How can an antibody hold a surface where acidic and basic side chains lie among small hydrophobic patches? Covering the patches is favorable, but each polar group that loses its water needs a new partner. This is the problem posed by the RNA chaperone Hfq from Caballeronia mineralivorans.

Target sequence: MGTAEEQIQGEFLSMLTKEHVRVSVFLVNGIRLVGYIQSFDRYVLMLNSAAGMQTIYKHAISTVQEDIGKPSPITSRYASS

Starting antibody Fv: VH: QVQLQESGPGLVKPSETLSLTCTVSGGSISGYEWSWIRQPPGKGLEWIGYILVSGYSNYNPSLKSRVTISVDTAKNQFSLNLNSVTAADTAVYYCARDVGPAYSDSSDGYGLGVWGQGTPVTVSS VL: DIVMTQSPLSLPVTPGEPASMSCRSSQSLVGYSGYSYLDWYLQKPGQSPQLLIYLASNRASGVSDRFSGSGSGTNFTLKISRVEAEDVGVYYCMQRLRGTFTFGPGTKVDIK

The predicted pose of the binder on its target:
Amino acid sequence: MGTAEEQIQGEFLSMLTKEHVRVSVFLVNGIRLVGYIQSFDRYVLMLNSAAGMQTIYKHAISTVQEDIGKPSPITSRYASS
Amino acid sequence: QVQLQESGPGLVKPSETLSLTCTVSGGSISGYEWSWIRQPPGKGLEWIGYILVSGYSNYNPSLKSRVTISVDTAKNQFSLNLNSVTAADTAVYYCARDVGPAYSDSSDGYGLGVWGQGTPVTVSS
Amino acid sequence: DIVMTQSPLSLPVTPGEPASMSCRSSQSLVGYSGYSYLDWYLQKPGQSPQLLIYLASNRASGVSDRFSGSGSGTNFTLKISRVEAEDVGVYYCMQRLRGTFTFGPGTKVDIK
């Protein structure tokens, strides 16, 4: 294992993968992707999204967290329109 | 609006494979999770599994060894195969649309919000 | 595996009066987000199930405000503030924590 930070990240991502947790992946550019982690390595995360499989470079990721399906600002605009 | 319709044979012989198809109309199969649920006569609901268009799927552990769910995006359909059926597999089978990505509107909701009408399947000689 | 139980299994009701039913899970349904992954469904006679409540307390679109869900962790309650004849049917709770879904056995609501 690499640094302590890499170990903690790897443990969390592995748990999310093994438990079939639906996740939000927030990119550093503000885009939110939602889906299920297929696999990951040191550099990439493979995400099964409802639109298909996506390869995401880890350096482009700001946050990975459990998704709750609640409206985002974009979803709120659709609902209010 | 989006509608789901189950189709397939209503009678299946023991030890054979049950094959059902859910046809999605009024919306795209891409962008949502899709489930199969069944209900034996006079009994409660049992979730079978779900699938996404990527092929990502997960199954009820009690059925996992016998079940496969697949998607055909060109036909806007997803399907259920249940191998080696017995009389215990007699049930009404439902397909349902689950939560979509962050862009789902309020009509889609969170949870199994759109259901097919159900198709009865009898396993008998 | 998470075991879901519901009580009562049969609930006779009088129109115009409140009704209440319970759902219990064998382990906490609280995800990493802090929300409880518990949904409620109603299956009216001869019909497909319909979603009433998601994430323990949120009403689905189009569901009457007579229905409310509460609880967290392992104990959940569905309440109907004023029962109507159309509320007859079987109410199922369903857990959806972490990749597999499990329905409870149902509470059958009938008019007395």

All structures and binding outcomes here are computed estimates, not measurements. H: and L: mark the binder's heavy and light chains, each numbered sequentially; unprefixed residues are the target's. Each mutant is made from and compared with the parent sequence, the best design so far.

H:S54 hydrogen-bonds to N48, L:Y32 to E19 and L:Y37 to E66. Does H:S54D/L:Y32F/L:Y37S improve on the parent sequence?

No, predicted binding declines sharply. No reliable bound structure emerges, so contacts cannot tell us which swap is responsible.

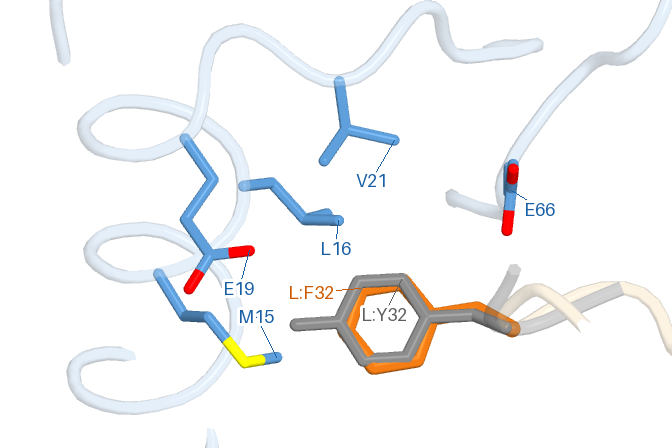
L:Y32F is shown with M15, L16, E19, V21 and E66, with the old side chain gray, the new one orange and the target blue. Only one of the repeated predictions is pictured each time, with dashes for its possible hydrogen bonds; the text follows the consensus of the predictions, so the two can differ.

H:Y56 touches H20, Y36 and N48, L:S33 hydrogen-bonds to E66, and L:L55 grazes I68. Could H:Y56E/L:S33F/L:L55P cost the binder some grip?

Yes, the modelled grip loosens greatly. The binder's placement is uncertain, though losing the tyrosine ring and serine hydroxyl may contribute.

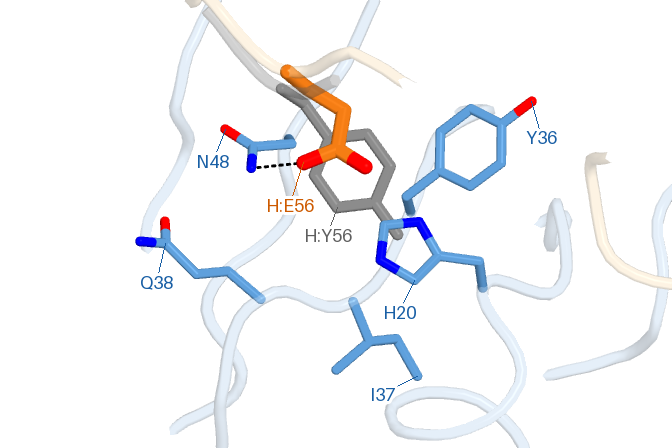
H:Y56E is shown with H20, Y36 and N48.

L:Y35 rests on I68, L:R98 forms a salt bridge with E19, and L:G99 skims E19 and H20. Does binding rise after L:Y35F/L:R98G/L:G99A?

No, it is predicted to fall steeply. There is no trustworthy complex to inspect, but removing the charge partner of E19 is a plausible cost.

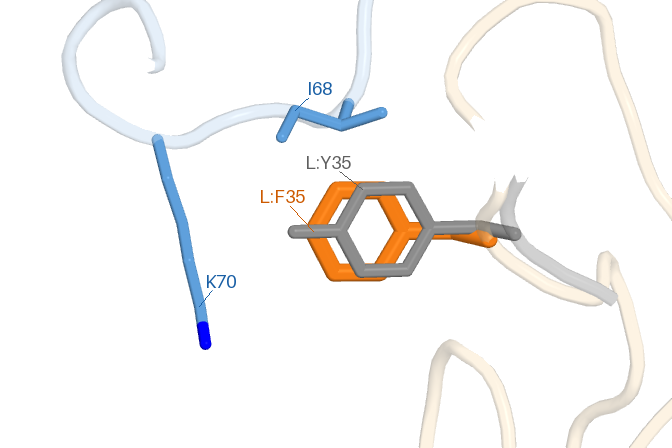
L:Y35F is shown with I68 and K70.

In CDR-H3, H:P101 brushes R22 and A50, while H:D105 has no lasting contact. Is binding preserved, improved or reduced following H:P101E/H:D105S?

It is predicted to improve, and this mutant becomes the parent sequence. H:E101 lies against V34 and A50 and hydrogen-bonds to the A50 backbone, while H:S105 stays free. H:L52 also reaches S49 and A50. Replacing rigid proline may let the loop settle against the target's strand.

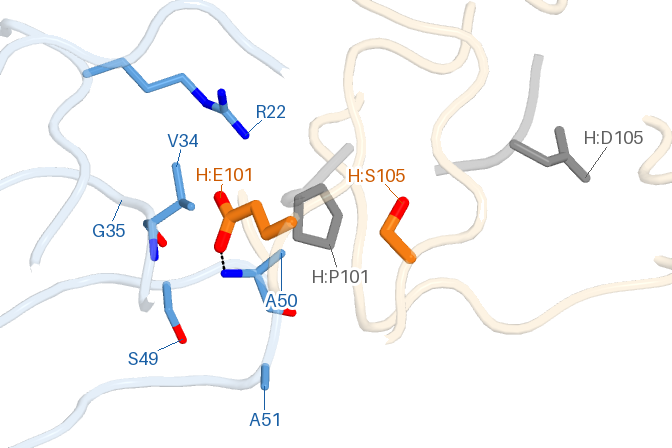
H:P101E/H:D105S is shown with R22, V34 and A50.

H:V99 leans on R22, H:D108 has no stable partner, and L:Y32 covers L16, V21 and E66 while bonding to E19. Would you agree that H:V99D/H:D108E/L:Y32F makes a better binder?

Agreed, it is computed to bind better, and all three swaps carry forward. L:F32 gives up the E19 hydrogen bond but adds M15, suggesting that a plain ring suits this hydrophobic patch. The longer H:E108 reaches K70 and P71. H:D99 leaves R22, which now forms a salt bridge with H:D98.

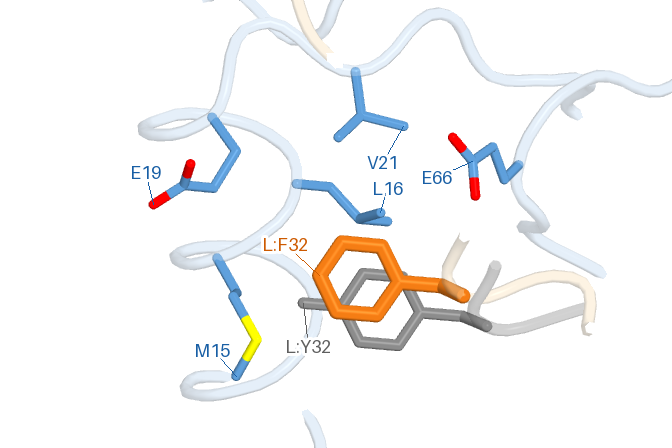
L:Y32F is shown with M15, L16, E19 and V21.

H:V53 touches A50 and A51, H:E108 meets K70 and P71, and L:R98 lies against E19. Does H:V53S/H:E108H/L:R98H improve binding?

No, predicted binding declines greatly. H:S53 bonds to the A50 backbone, but both histidines make only glancing contacts, perhaps lacking the flexible reach of glutamate and arginine. CDR-H3 also loses hydrogen bonds to R32.

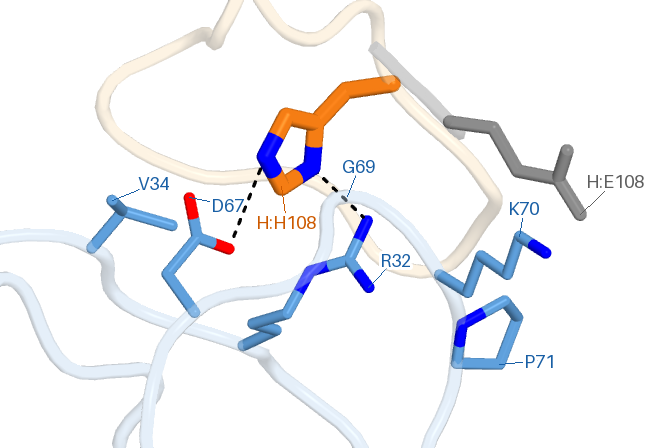
H:E108H is shown with G69, K70 and P71.

L:Y37 touches E66 and bonds to the D67 backbone, while H:G100 and L:F101 make no persistent contact. Could H:G100S/L:Y37S/L:F101M loosen the grip?

No, the modelled grip tightens, and these swaps join the parent sequence. H:S100 hydrogen-bonds to R32 and D67, and the backbones of H:E101 and H:Y103 engage R32. L:S37 only grazes E66, and L:M101 stays clear. The added hydroxyl may anchor CDR-H3, although its effect is not isolated. Both light-chain swaps from the first mutant are now accepted, casting suspicion on H:S54D, albeit in a different background.

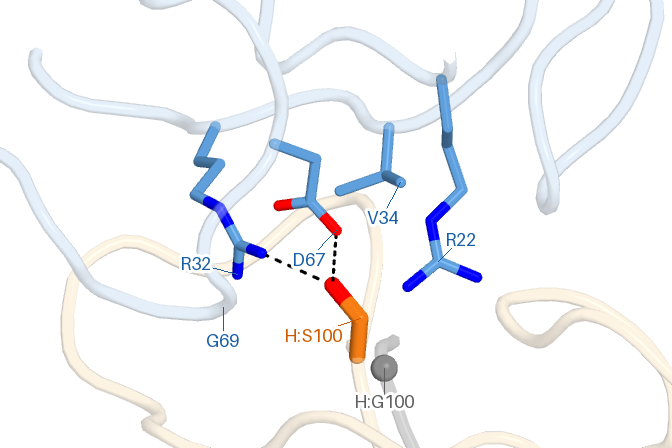
H:G100S is shown with R22, R32 and D67.

H:S107 skims R32 and the G69 to P71 stretch, and H:Y110 covers I68 and G69. Does binding rise after H:S107D/H:Y110N?

No, it is predicted to fall. H:D107 merely brushes K70. H:N110 keeps I68 and bonds to R22 and D67, but the backbone bond from H:G109 to G69 disappears. The new polar contacts may not repay the loss of a broad ring against this loop.

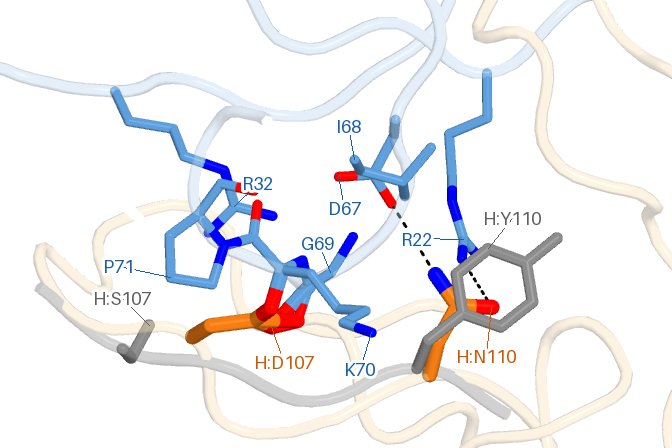
H:S107D/H:Y110N is shown with R22, D67, I68, G69 and K70.

H:V53 touches A51, and H:S54 fits against N48, G52 and M53. L:R96 bonds to Y36 but sits near R22, another positive charge. Is binding preserved, improved or reduced following H:V53Y/H:S54T/L:R96Y?

It is greatly reduced in the prediction. H:Y53 spreads over A50 to G52, while H:T54 keeps the N48 hydrogen bond but loses packing with N48 and M53. L:Y96 disengages, and CDR-H3 loses backbone bonds to R32. These losses apparently outweigh any relief of charge repulsion.

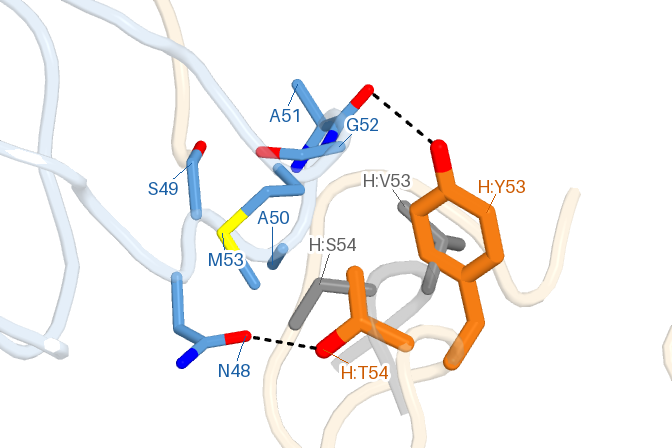
H:V53Y/H:S54T is shown with N48, A51, G52 and M53.

H:A102 rests on V34, H:S107 has only light contacts around K70, and L:R96 bonds to Y36. Would you agree that H:A102V/H:S107D/L:R96H beats the parent sequence?

No, it is computed to bind worse. H:V102 shifts to L33, A50 and A51, and neither other new residue holds the target. Backbone bonds from H:Y103 to R32 and H:G109 to G69 vanish, possibly because the branched valine displaces the loop.

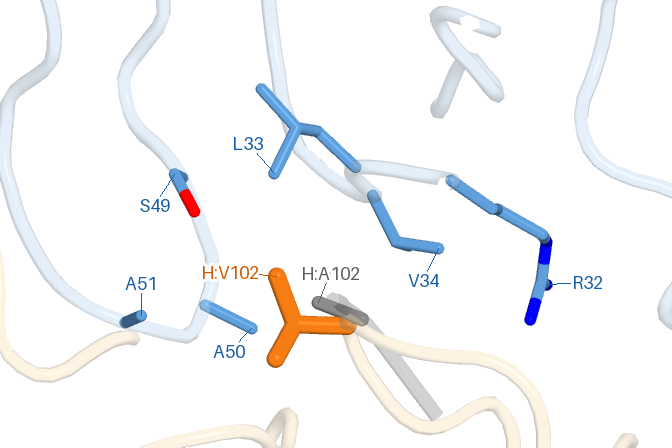
H:A102V is shown with L33, V34, A50 and A51.

H:L52 and H:Y56 both lie against Y36, H:Y56 bonds to H20, and H:S100 links R32 and D67. Does H:L52W/H:Y56R/H:S100T improve binding?

No, predicted binding declines sharply. H:W52 adds V34, but H:R56 loses the H20 bond and H:T100 trades R32 for R22. Nearby, H:G31 and H:V53 release A50 and A51, suggesting that extra bulk disturbs the fit around this loop.

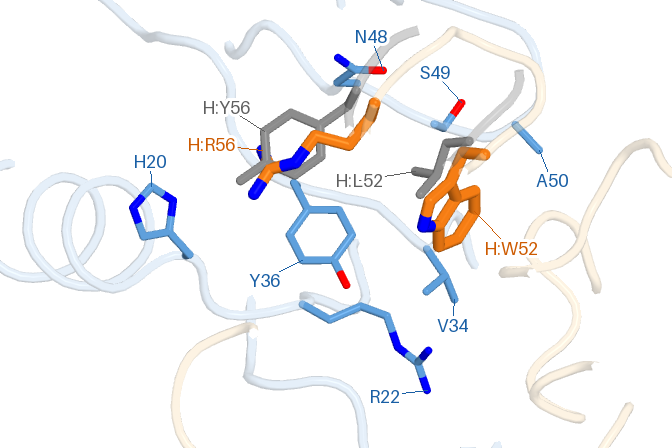
H:L52W/H:Y56R is shown with H20, V34, Y36 and N48.

H:S105 grazes G30, I31 and P71, while H:Y110 covers I68 and G69. Could H:S105T/H:Y110E cost some grip?

Yes, the modelled grip is far looser, and the binder cannot be placed reliably. As with asparagine at H:110, losing the ring may matter, and glutamate could also repel D67.

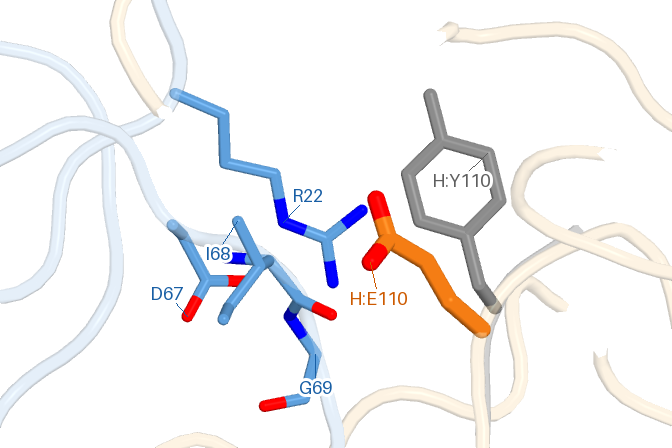
H:Y110E is shown with D67, I68 and G69.

H:S54 bonds to N48, H:D98 pairs with R22, and H:E108 meets K70 and P71. Does binding rise after H:S54K/H:D98L/H:E108G?

No, it is predicted to fall steeply. H:K54 retains only G52, H:L98 touches R22 without offsetting its charge, and H:G108 loses contact. Three separate footholds weaken together, so any could be responsible.

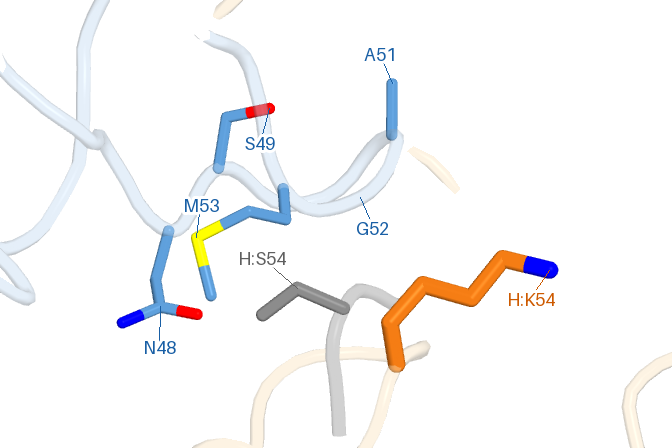
H:S54K is shown with N48, G52 and M53.

H:Y56 contacts H20, Y36 and N48, and H:S100 bonds to R32 and D67. Is binding preserved, improved or reduced following H:Y56E/H:S100K?

Computed binding is much reduced. H:E56 still touches Y36 and bonds to H20 and N48, but H:Y50 loses its bond to Y36. H:K100 gives up both serine bonds and lies against R22, probably an unfavorable place for another positive charge.

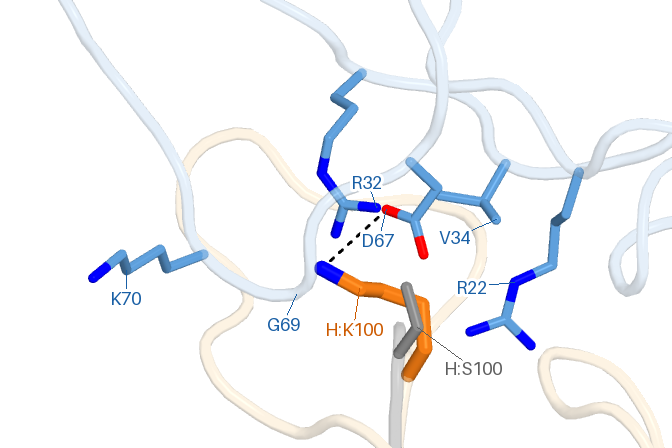
H:S100K is shown with R22, R32 and D67.

H:V53 touches A51, H:E108 meets K70 and P71, and L:F32 covers M15, L16, E19 and V21. Would you agree that H:V53F/H:E108S/L:F32N binds better?

No, it is predicted to bind worse. H:F53 only skims A50 and A51, and H:S108 turns to bond with R32. L:N32 keeps the backbone bond to E66 but leaves its patch for F12. A small amide is probably a poor cover for those hydrophobic side chains.

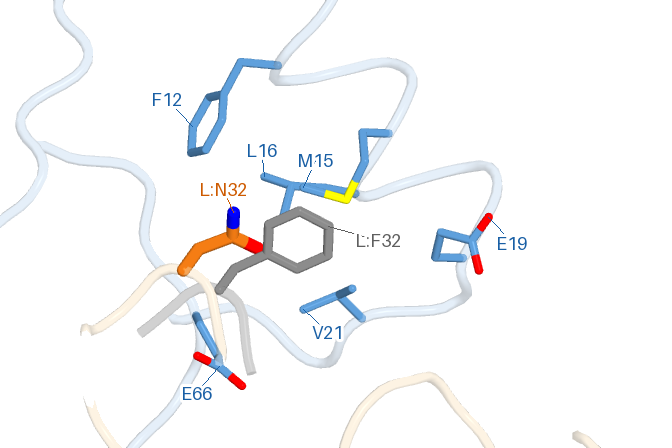
L:F32N is shown with F12, M15, L16 and V21.

The H:E101 backbone bonds to R32, H:S106 brushes P71, and L:S33 holds E66 through both backbone and side chain. Does H:E101D/H:S106T/L:S33Y improve on the parent sequence?

No, predicted binding declines greatly. H:D101 keeps its bond, and H:T106 sits free. L:Y33 reaches F12, V64 and Q65 but forfeits the hydrogen bonds to E66, which may require a small residue. Other CDR-H3 backbone bonds to R32 and G69 also break.

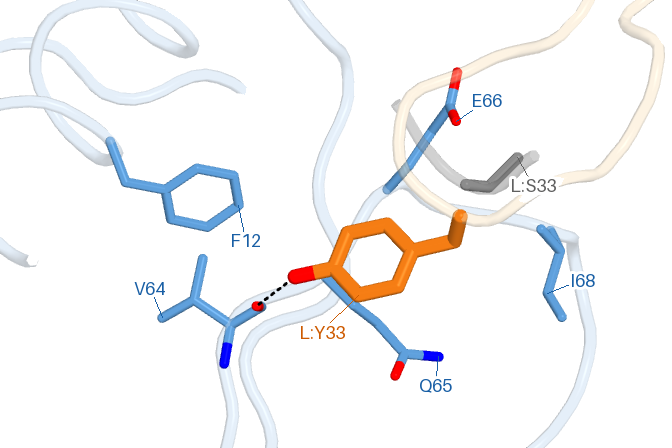
L:S33Y is shown with F12, V64, Q65 and E66.

H:A102 rests on V34, and L:L55 on I68. Could H:A102I/L:L55V weaken the grip?

Yes, the modelled grip loosens. L:V55 retains I68, while H:I102 moves to L33 and the S49 to A51 stretch, and H:G109 loses its bond to G69. Valine at H:102 behaves similarly, suggesting that branched side chains fit poorly beside V34.

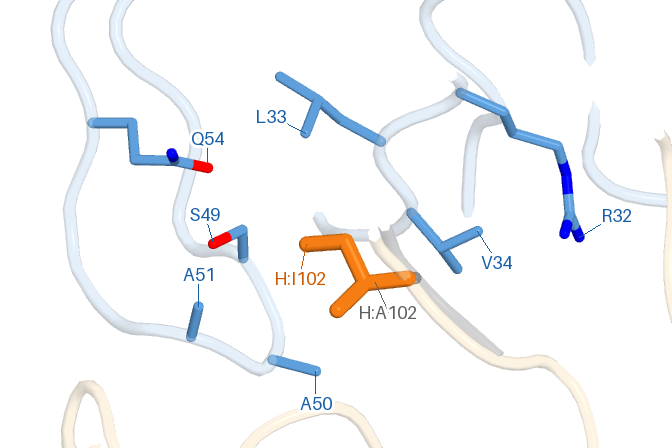
H:A102I is shown with L33, V34, S49, A50 and A51.

The best design overall carries H:V99D/H:G100S/H:P101E/H:D105S/H:D108E and L:Y32F/L:Y37S/L:F101M, and it is predicted to bind far better than the start.

Final sequence: VH: QVQLQESGPGLVKPSETLSLTCTVSGGSISGYEWSWIRQPPGKGLEWIGYILVSGYSNYNPSLKSRVTISVDTAKNQFSLNLNSVTAADTAVYYCARDDSEAYSSSSEGYGLGVWGQGTPVTVSS VL: DIVMTQSPLSLPVTPGEPASMSCRSSQSLVGFSGYSSLDWYLQKPGQSPQLLIYLASNRASGVSDRFSGSGSGTNFTLKISRVEAEDVGVYYCMQRLRGTMTFGPGTKVDIK

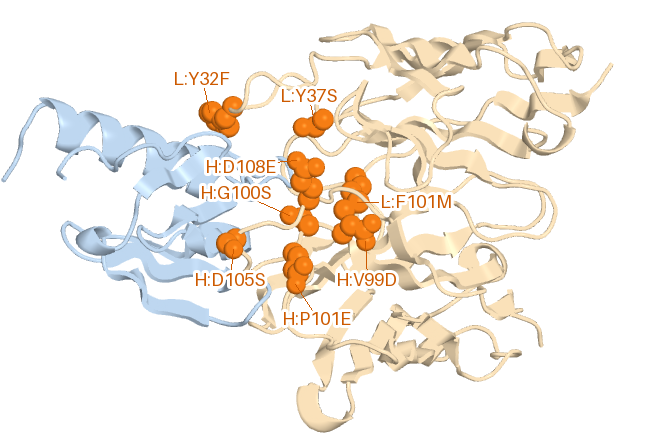
The final complex is shown with the target pale blue, the binder pale orange and the changed side chains as orange spheres.

Because swaps always come in groups, the preferences at single positions are inferences. Above all, the predictions favor a CDR-H3 whose backbone pairs with the target's, through H:Y103 and H:S104 at R32 and H:G109 at G69. That arrangement goes with a small hydroxyl at H:100, alanine at H:102, glutamate at H:101 and H:108, and an aromatic ring at H:110. Acids at H:33 and H:98 balance R22.

Around Y36 and N48, they favor tyrosines at H:50 and H:56, moderate aliphatic side chains at H:52 and H:53, serine at H:54 and arginine at L:96. The light chain also supplies a hydrophobic ring at L:32 for M15, L16 and V21, serine at L:33 for E66, and a long arginine at L:98 for E19.

The predictions disfavor extra bulk at H:52 to H:54, H:100, H:102 and L:33, lysine beside R22, and polar replacements for the rings at H:56, H:110 and L:32. In these models, new side-chain contacts tend not to compensate when CDR-H3 loses its backbone pairing with R32 or G69.